# Tuning a minibinder against an IS111A/IS1328/IS1533 transposase domain

The target is a Bacillota protein containing the N-terminal domain of the IS111A/IS1328/IS1533 transposases, and the sequence used here may cover just one domain. The binder is a helical miniprotein of 91 residues.

Target sequence: MEGPIISIDVSNGNSHYILFEKNNKKVGGVHKINHDVEGFARLKTDIKILSDKVGEKVCVVYEATGVYTHPLQRFLEKMISNNISFRR

Starting binder: NNNSLLFSEEELEEIIQAARDFFSDFLREARRDTGRTAEEKMRQLRQDAGFILAFVLALLIDQPDLARRFKEALDEMLEAALAEIVRQAQQ

Predicted complex (target, then binder):
């Protein structure tokens, strides 16, 4: 995956994520958000800023730190890749 | 230029289908996992469903009727999936 990436680790009630530009170039530090309107608005903003900066659609990568990592990762990919949260 | 747009009925159905697919995927993984207890699996499922609920409710903040409909669908899917995990453990 050579395009821009958001790597997200989902925990109970909060998530941590890291932003990568092309070729896995890390941008900034680790971000933490609570699972509420304000936290998800910040996540959406960060994804949009990264996408605009690189000129490409951001890919979501779920960190394999929990049990059964693929189901939630696929859900997030559908929500973001199908532009349900960015269909505008 | 506002990112807050209203979702259509069709878009709500797409969101519900994405949640349904999540539960199907989770149950497939849970069936193959002989190392964890039913309670461990249910704890993980509730945590992931909680994330999905919070994520979707944030998207639907301006449409409480759609948010309510999603929560109702999600609760039904969660209840069914939890029961299936218990059934799998009785094998």
């Amino acid at each position: 995956m050579e395009g821009p990436i958001i790597s997200i680790d989902v925990s109970n009630g909060n998530s941590h994520y890291i932003l990568f530009e092309k070729n896995n170039k890390k941008v900034g530090g680790v971000h933490k958000i609570n699972h509420d309107v304000e936290g998800f608005a910040r996540l959406k903003t960060d994804i949009k800023i990264l996408s605009d900066k690189v000129g490409e659609k951001v890919c979501v990568v779920y960190e394999a730190t929990g049990v059964y990592t693929h189901p939630l990762q696929r859900f997030l990919e559908k929500m973001i890749s199908n532009n349900i949260s960015f269909r505008r | 230029n506002n990112n807050s747009l209203l979702f259509s009925e069709e878009e709500l159905e797409e969101i519900i289908q994405a949640a349904r697919d999540f539960f199907s995927d989770f149950l497939r993984e849970a069936r193959r996992d002989t190392g964890r207890t039913a309670e461990e699996k249910m704890r993980q499922l509730r945590q992931d469903a909680g994330f999905i609920l919070a994520f979707v409710l944030a998207l639907l903040i301006d449409q409480p009727d759609l948010a309510r409909r999603f929560k109702e669908a999600l609760d039904e899917m969660l209840e069914a999936a939890l029961a299936e995990i218990v059934r799998q453990a009785q094998q």

All structures and outcomes here are predictions, with no affinity measurements behind them.

The site is mostly helical. Target residues F40, P71, L72, F75 and M79 form a hydrophobic surface, bordered by the basic R74, K78 and R87. The binder lays its first two helices across it, and its N-terminal loop reaches target R88. Each mutant is built on and compared with the best design so far, called the working design. All mutations are in the binder.

## 1. D33Y, I52Y and L59S

With D33Y, I52Y and L59S, the modelled interface deteriorates sharply. In the starting binder, D33 hydrogen-bonds to target Y68, I52 rests on target L72 and F75, and L59 meets target S85. The mutant cannot be placed reliably. Tyrosine may be too bulky for position 52, but any of the mutations could be responsible.

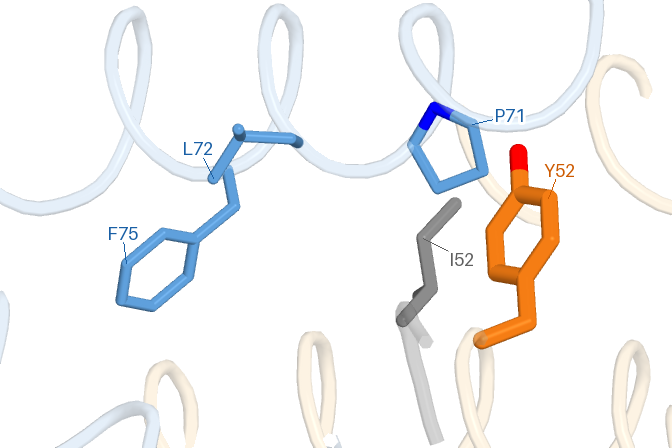
I52Y near target P71, L72 and F75, with the old side chain gray, the new one orange and target residues blue. The close-ups each come from a single predicted structure, whose polar contacts are dashed; the discussion ignores those that don't recur across predictions.

## 2. E14H, R36Y and F55Q

The combination of E14H, R36Y and F55Q is computed to be highly unfavorable. No dependable complex emerges, so only the old contacts offer clues. Binder E14 forms a salt bridge with target R87, R36 touches target V67, and F55 lies against target F40 and M79. A polar amide on that hydrophobic patch is a plausible cost, though it is not tested alone.

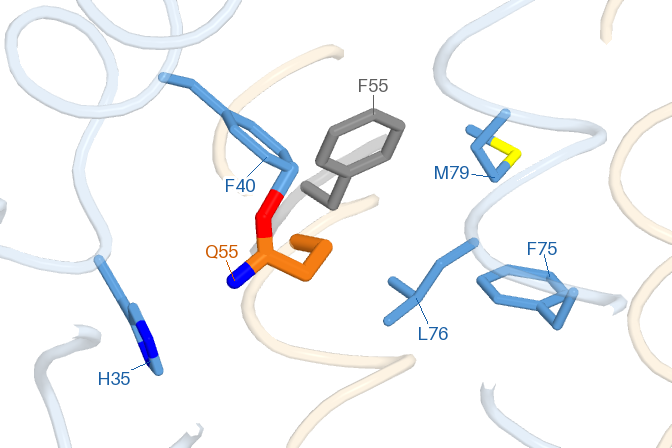
F55Q among target H35, F40, F75, L76 and M79.

## 3. A19Y

A19Y alone makes the design far less likely to bind, by the model. This helix 1 alanine only grazes target F75, which might suggest room to grow, yet tyrosine leaves the binder without a credible placement. The space is probably too tight for a ring.

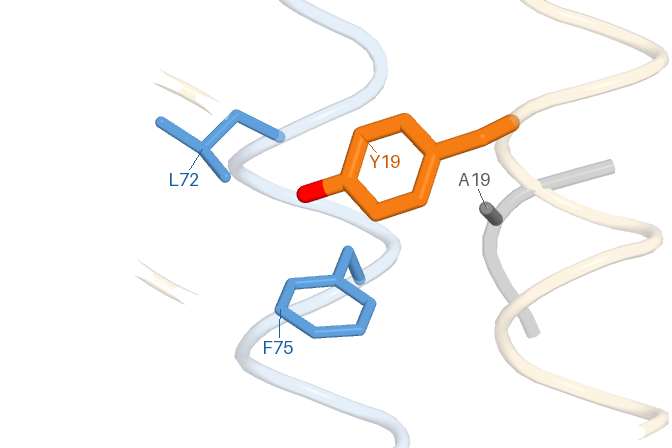
A19Y beside target L72 and F75.

## 4. E11W, E14Y and E29V

The mutant carrying E11W, E14Y and E29V is inferior by the score. Binder E11 and E14 both give up salt bridges to target R87. W11 finds target M79 and I84, but Y14 makes only glancing contact, and V29 keeps target Y68 while trading P71 for V67. The new hydrophobic contacts apparently do not repay the loss of acidic groups beside a basic surface.

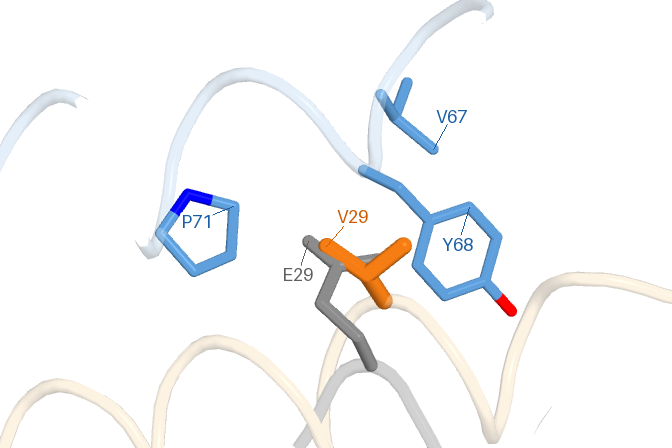
E29V with target V67, Y68 and P71.

## 5. S4P, A18I and L66H

With S4P, A18I and L66H, the modelled interface improves greatly, and this mutant becomes the working design. Where binder A18 meets only target F75, I18 spans F75, K78 and M79, plausibly filling spare hydrophobic space. In the loop, P4 rests on target R88 and makes a backbone hydrogen bond to target R87. H66, in helix 3, has no lasting target contact.

Elsewhere, binder L5 gains target K48, E29 forms a salt bridge with target R74, and Q44 reaches target T69. This mutant alone cannot divide the credit among its mutations.

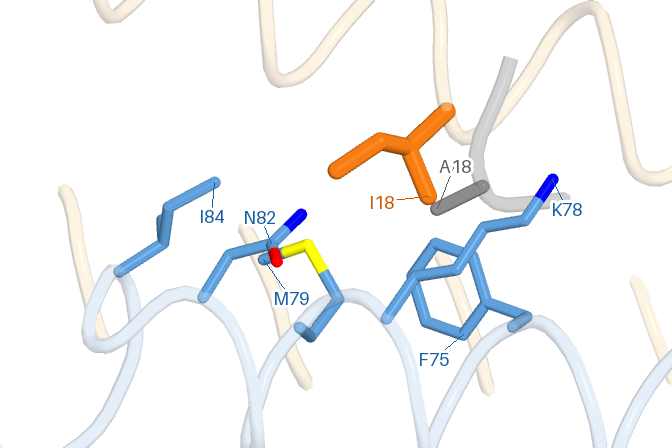
A18I facing target F75, K78, M79, N82 and I84.

## 6. P4E

P4E is computed to be unfavorable. Glutamate might seem suited to the target's terminal arginines, but it hardly reaches R88 and loses the backbone hydrogen bond to R87. The newly gained contacts with target K48, R74 and T69 also go. Proline restricts the backbone, so it may help by holding the loop in shape.

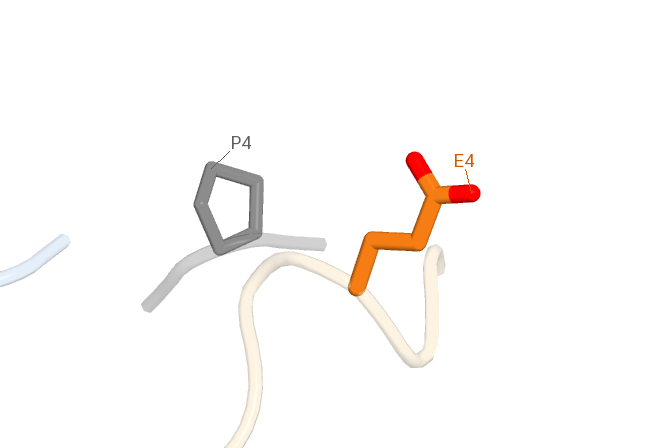
P4E, with the old binder laid onto the new pose and no target residue near enough to draw.

## 7. P4S, I52V and A54S

Together, P4S, I52V and A54S are far inferior by the score. The binder shifts, and each mutated position loosens. S4 only brushes target R88, V52 keeps target F75 but loses L72, and S54 lacks alanine's close fit against target D36, V37 and F40. Some of these losses could follow from the shift itself.

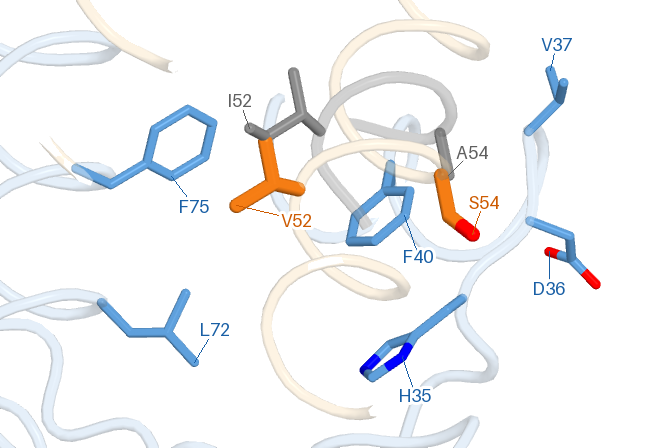
A54S and I52V with target H35, D36, V37, F40, L72 and F75.

## 8. I52V

With I52V alone, the modelled interface deteriorates. Valine is one carbon smaller than isoleucine, and again it touches target F75 without reaching L72. That extra carbon on helix 2 appears to matter. The setback is smaller than in mutant 7, suggesting that the other mutations there add to the damage.

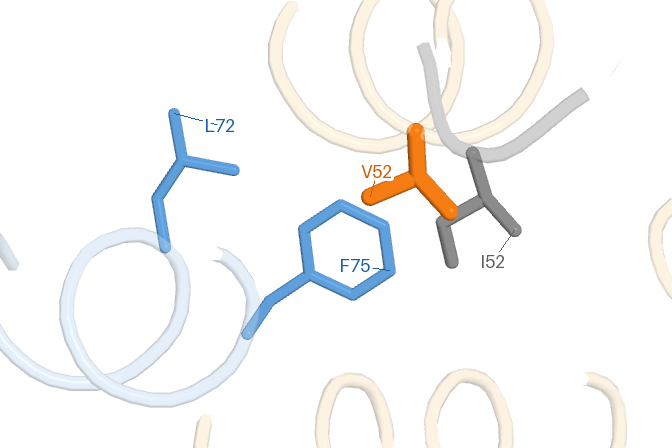
I52V next to target L72 and F75.

## 9. I18M

The I18M mutant is much less likely to bind, by the model. Methionine keeps target F75, K78 and M79 and extends to N82 and I84, but the binder moves and loses its contacts through L5, Q44 and the E29 salt bridge. Touching more residues need not mean fitting better. Compact, branched isoleucine may seat helix 1 in a way that a long, flexible chain cannot.

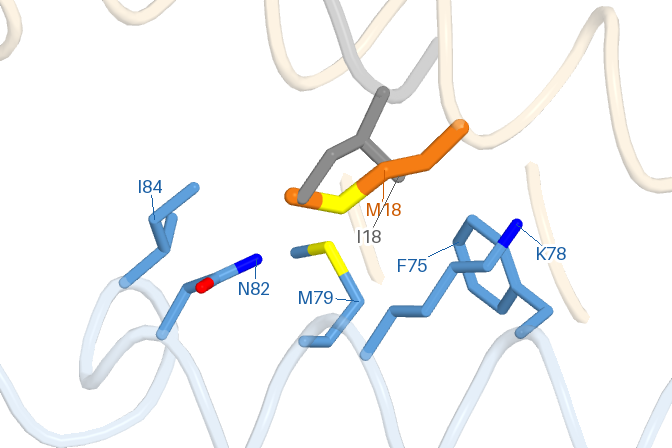
I18M against target F75, K78, M79, N82 and I84.

## 10. E11D, I18A and D48Q

Combining E11D, I18A and D48Q is computed to be strongly unfavorable. Binder D11 preserves the salt bridge to target R87, while A18 falls back to target F75 alone. Q48 replaces aspartate's hydrogen bond to target T69 with bonds to the target backbone at V67 and Y68. The result fits an important role for I18, although the other mutations may share the blame.

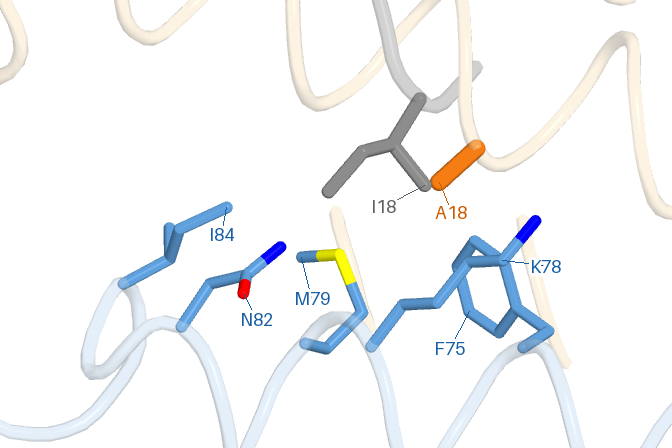
I18A with target F75, K78, M79, N82 and I84.

## 11. L59R

L59R is markedly inferior by the score. In the working design, this leucine just past helix 2 touches target S85, and its backbone hydrogen-bonds to target K44. Arginine instead bonds to the target backbone at I84 and S85. The binder is displaced and its F55 leaves target F40, so the new polar bonds seem to come at the expense of central hydrophobic packing.

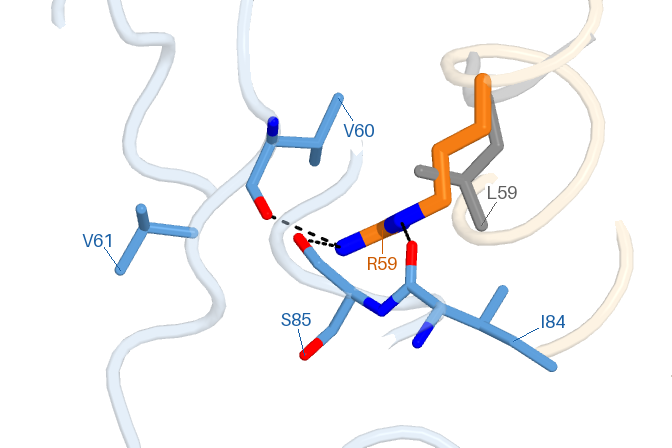
L59R near target V60, V61, I84 and S85, with the old binder laid onto the new pose.

## 12. L57M

L57M leaves the modelled interface about as good as before, and the working design keeps leucine. Binder L57 leans on target V37, whereas methionine only skims it, and the backbone hydrogen bond from binder A58 to target K44 disappears. Neither contact appears decisive.

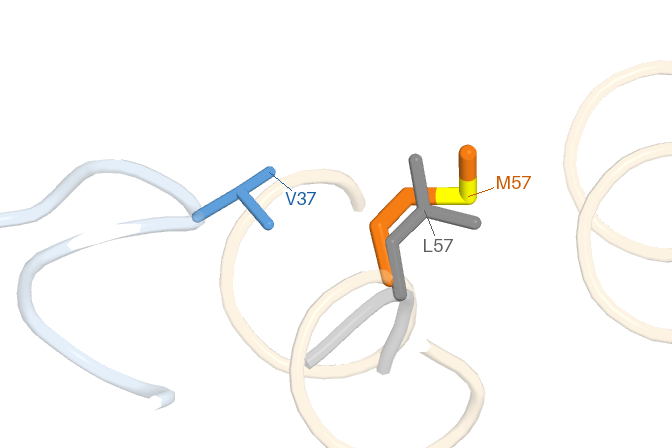
L57M beside target V37.

## 13. A19G, F26V and A58W

Under A19G, F26V and A58W, the modelled interface deteriorates severely. Binder A58 fits closely against target V37, A41 and F40, while tryptophan ends up at target I8, L43 and Y62 in an altered pose. G19 still grazes target F75, and V26 still meets target P71. Bulk at position 58 is a likely culprit, though glycine could also weaken helix 1.

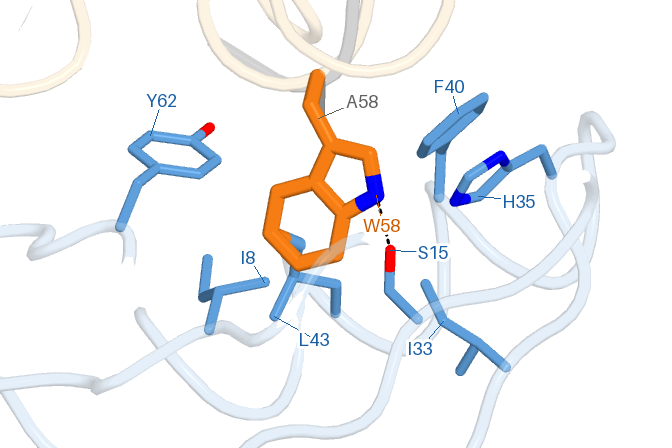
A58W with target residues including I8, F40, L43 and Y62, the old binder laid onto the new pose.

## 14. F7P

F7P is computed to be very unfavorable. Binder F7 lies against target I84 and R87, but proline makes no stable contact and the binder changes position. The loss of the aromatic ring, a new backbone constraint, or both could explain this. Proline's value at position 4 does not carry over to this part of the loop.

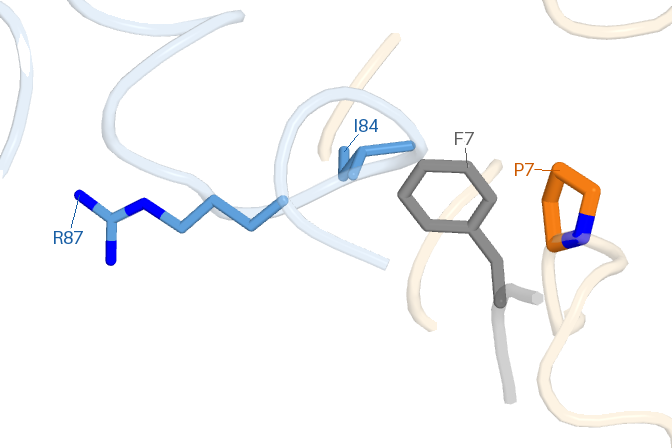
F7P near target I84 and R87.

## 15. L5W

L5W is superior by the score and joins the working design. Leucine in this loop position touches target K48, and tryptophan covers both I47 and K48. Its broad ring probably buries more of the isoleucine and of the lysine's hydrocarbon stem. The gain comes despite losing the backbone hydrogen bond from binder A58 to target K44.

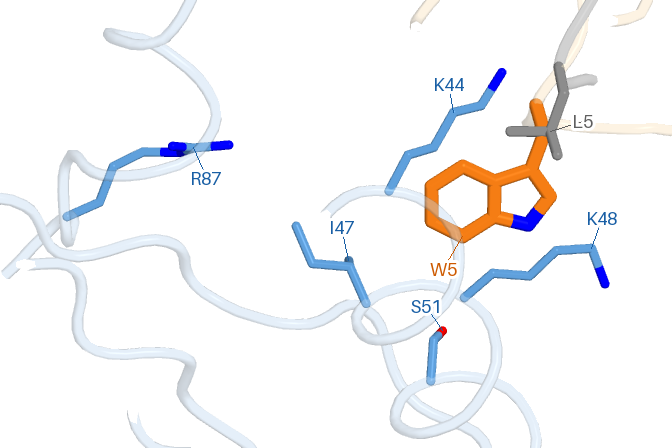
L5W among target K44, I47, K48, S51 and R87.

## 16. A54S

The A54S mutant is about equally likely to bind, by the model, and is not carried forward. Serine sits against target D36, V37 and F40 just as alanine does, so a small hydroxyl seems tolerated. This argues against A54S as the main problem in mutant 7, although the surrounding sequence differs.

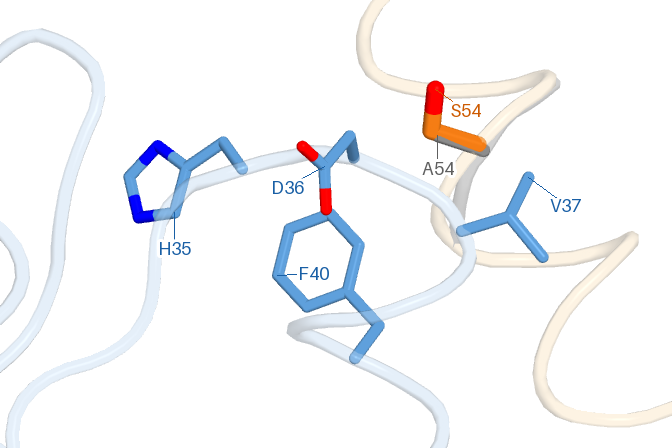
A54S against target H35, D36, V37 and F40.

## 17. D25L, A54Y and V56M

D25L, A54Y and V56M give a mutant that is much inferior by the score. Binder L25 contacts target H70, P71 and R74 but cannot form aspartate's salt bridge, and binder E29 loses its own bridge to R74. Y54 keeps alanine's neighbors, and M56 settles onto target F75 and M79. Lost charge pairing is a reasonable explanation, though crowding by the larger side chains may contribute.

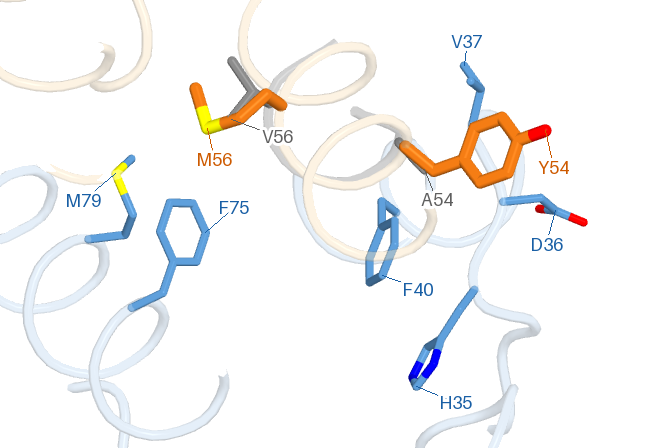
A54Y and V56M with target H35, D36, V37, F40, F75 and M79.

## 18. I18Q

I18Q makes the design less likely to bind, by the model. Glutamine retains target F75 and M79 but not K78. Binder W5 also loses target K48, and F55 loses target F75, despite some gains elsewhere. Taken with the alanine and methionine variants, this suggests that position 18 needs both the hydrophobicity and the shape of isoleucine.

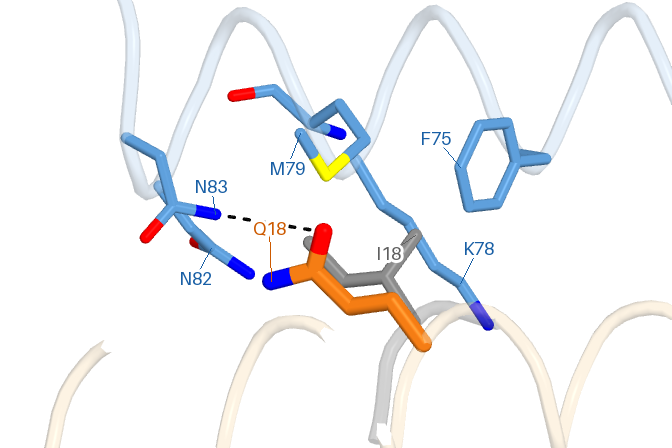
I18Q facing target F75, K78, M79, N82 and N83.

## The resulting design

The best design overall is mutant 15, which carries S4P, L5W, A18I and L66H. It is far superior to the start by the score, and its interface is predicted with confidence. L66H is never tested alone, so its contribution is unknown.

Final binder: NNNPWLFSEEELEEIIQIARDFFSDFLREARRDTGRTAEEKMRQLRQDAGFILAFVLALLIDQPDHARRFKEALDEMLEAALAEIVRQAQQ

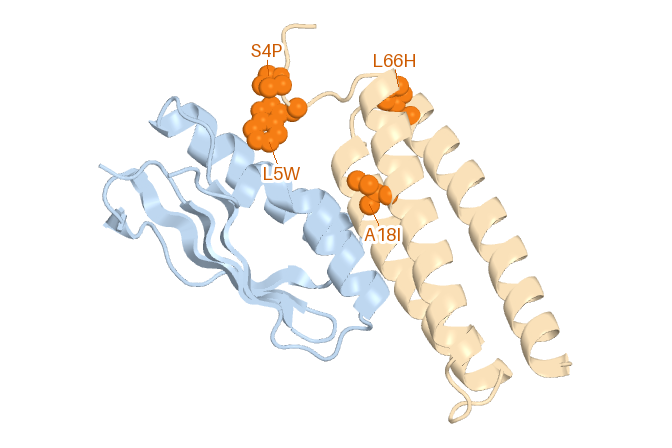
The whole final complex, with the target pale blue, the binder pale orange and the side chains that differ from the start as orange spheres.

## What this target wants from a binder

The predictions favor a closely fitted hydrophobic center. On binder helix 1, isoleucine at 18 covers target F75, K78 and M79, while F22 meets target P71 and L72. On helix 2, I52 spans target L72 and F75, and the aromatic F51 and F55 extend the packing to target F40. Small residues appear to suit binder positions 19, 54 and 58, with alanine and serine equally acceptable at 54. Position 57 takes leucine or methionine.

At the rim, the favored designs keep acidic side chains: binder D21 for target K78, D25 and E29 for target R74, and D48 for a hydrogen bond to target T69. In the binder's N-terminal loop, the model prefers proline at 4, tryptophan at 5 and phenylalanine at 7.

Single mutations argue against glutamate at binder position 4, proline at 7, methionine or glutamine at 18, tyrosine at 19, valine at 52 and arginine at 59. Combined mutations warn, less firmly, against a polar residue at 55, bulk at 54 or 58, and removal of the acidic rim. Added contacts are favored when the rest of the binder stays seated, and every mutant here that shifts the pose is computed to be much worse.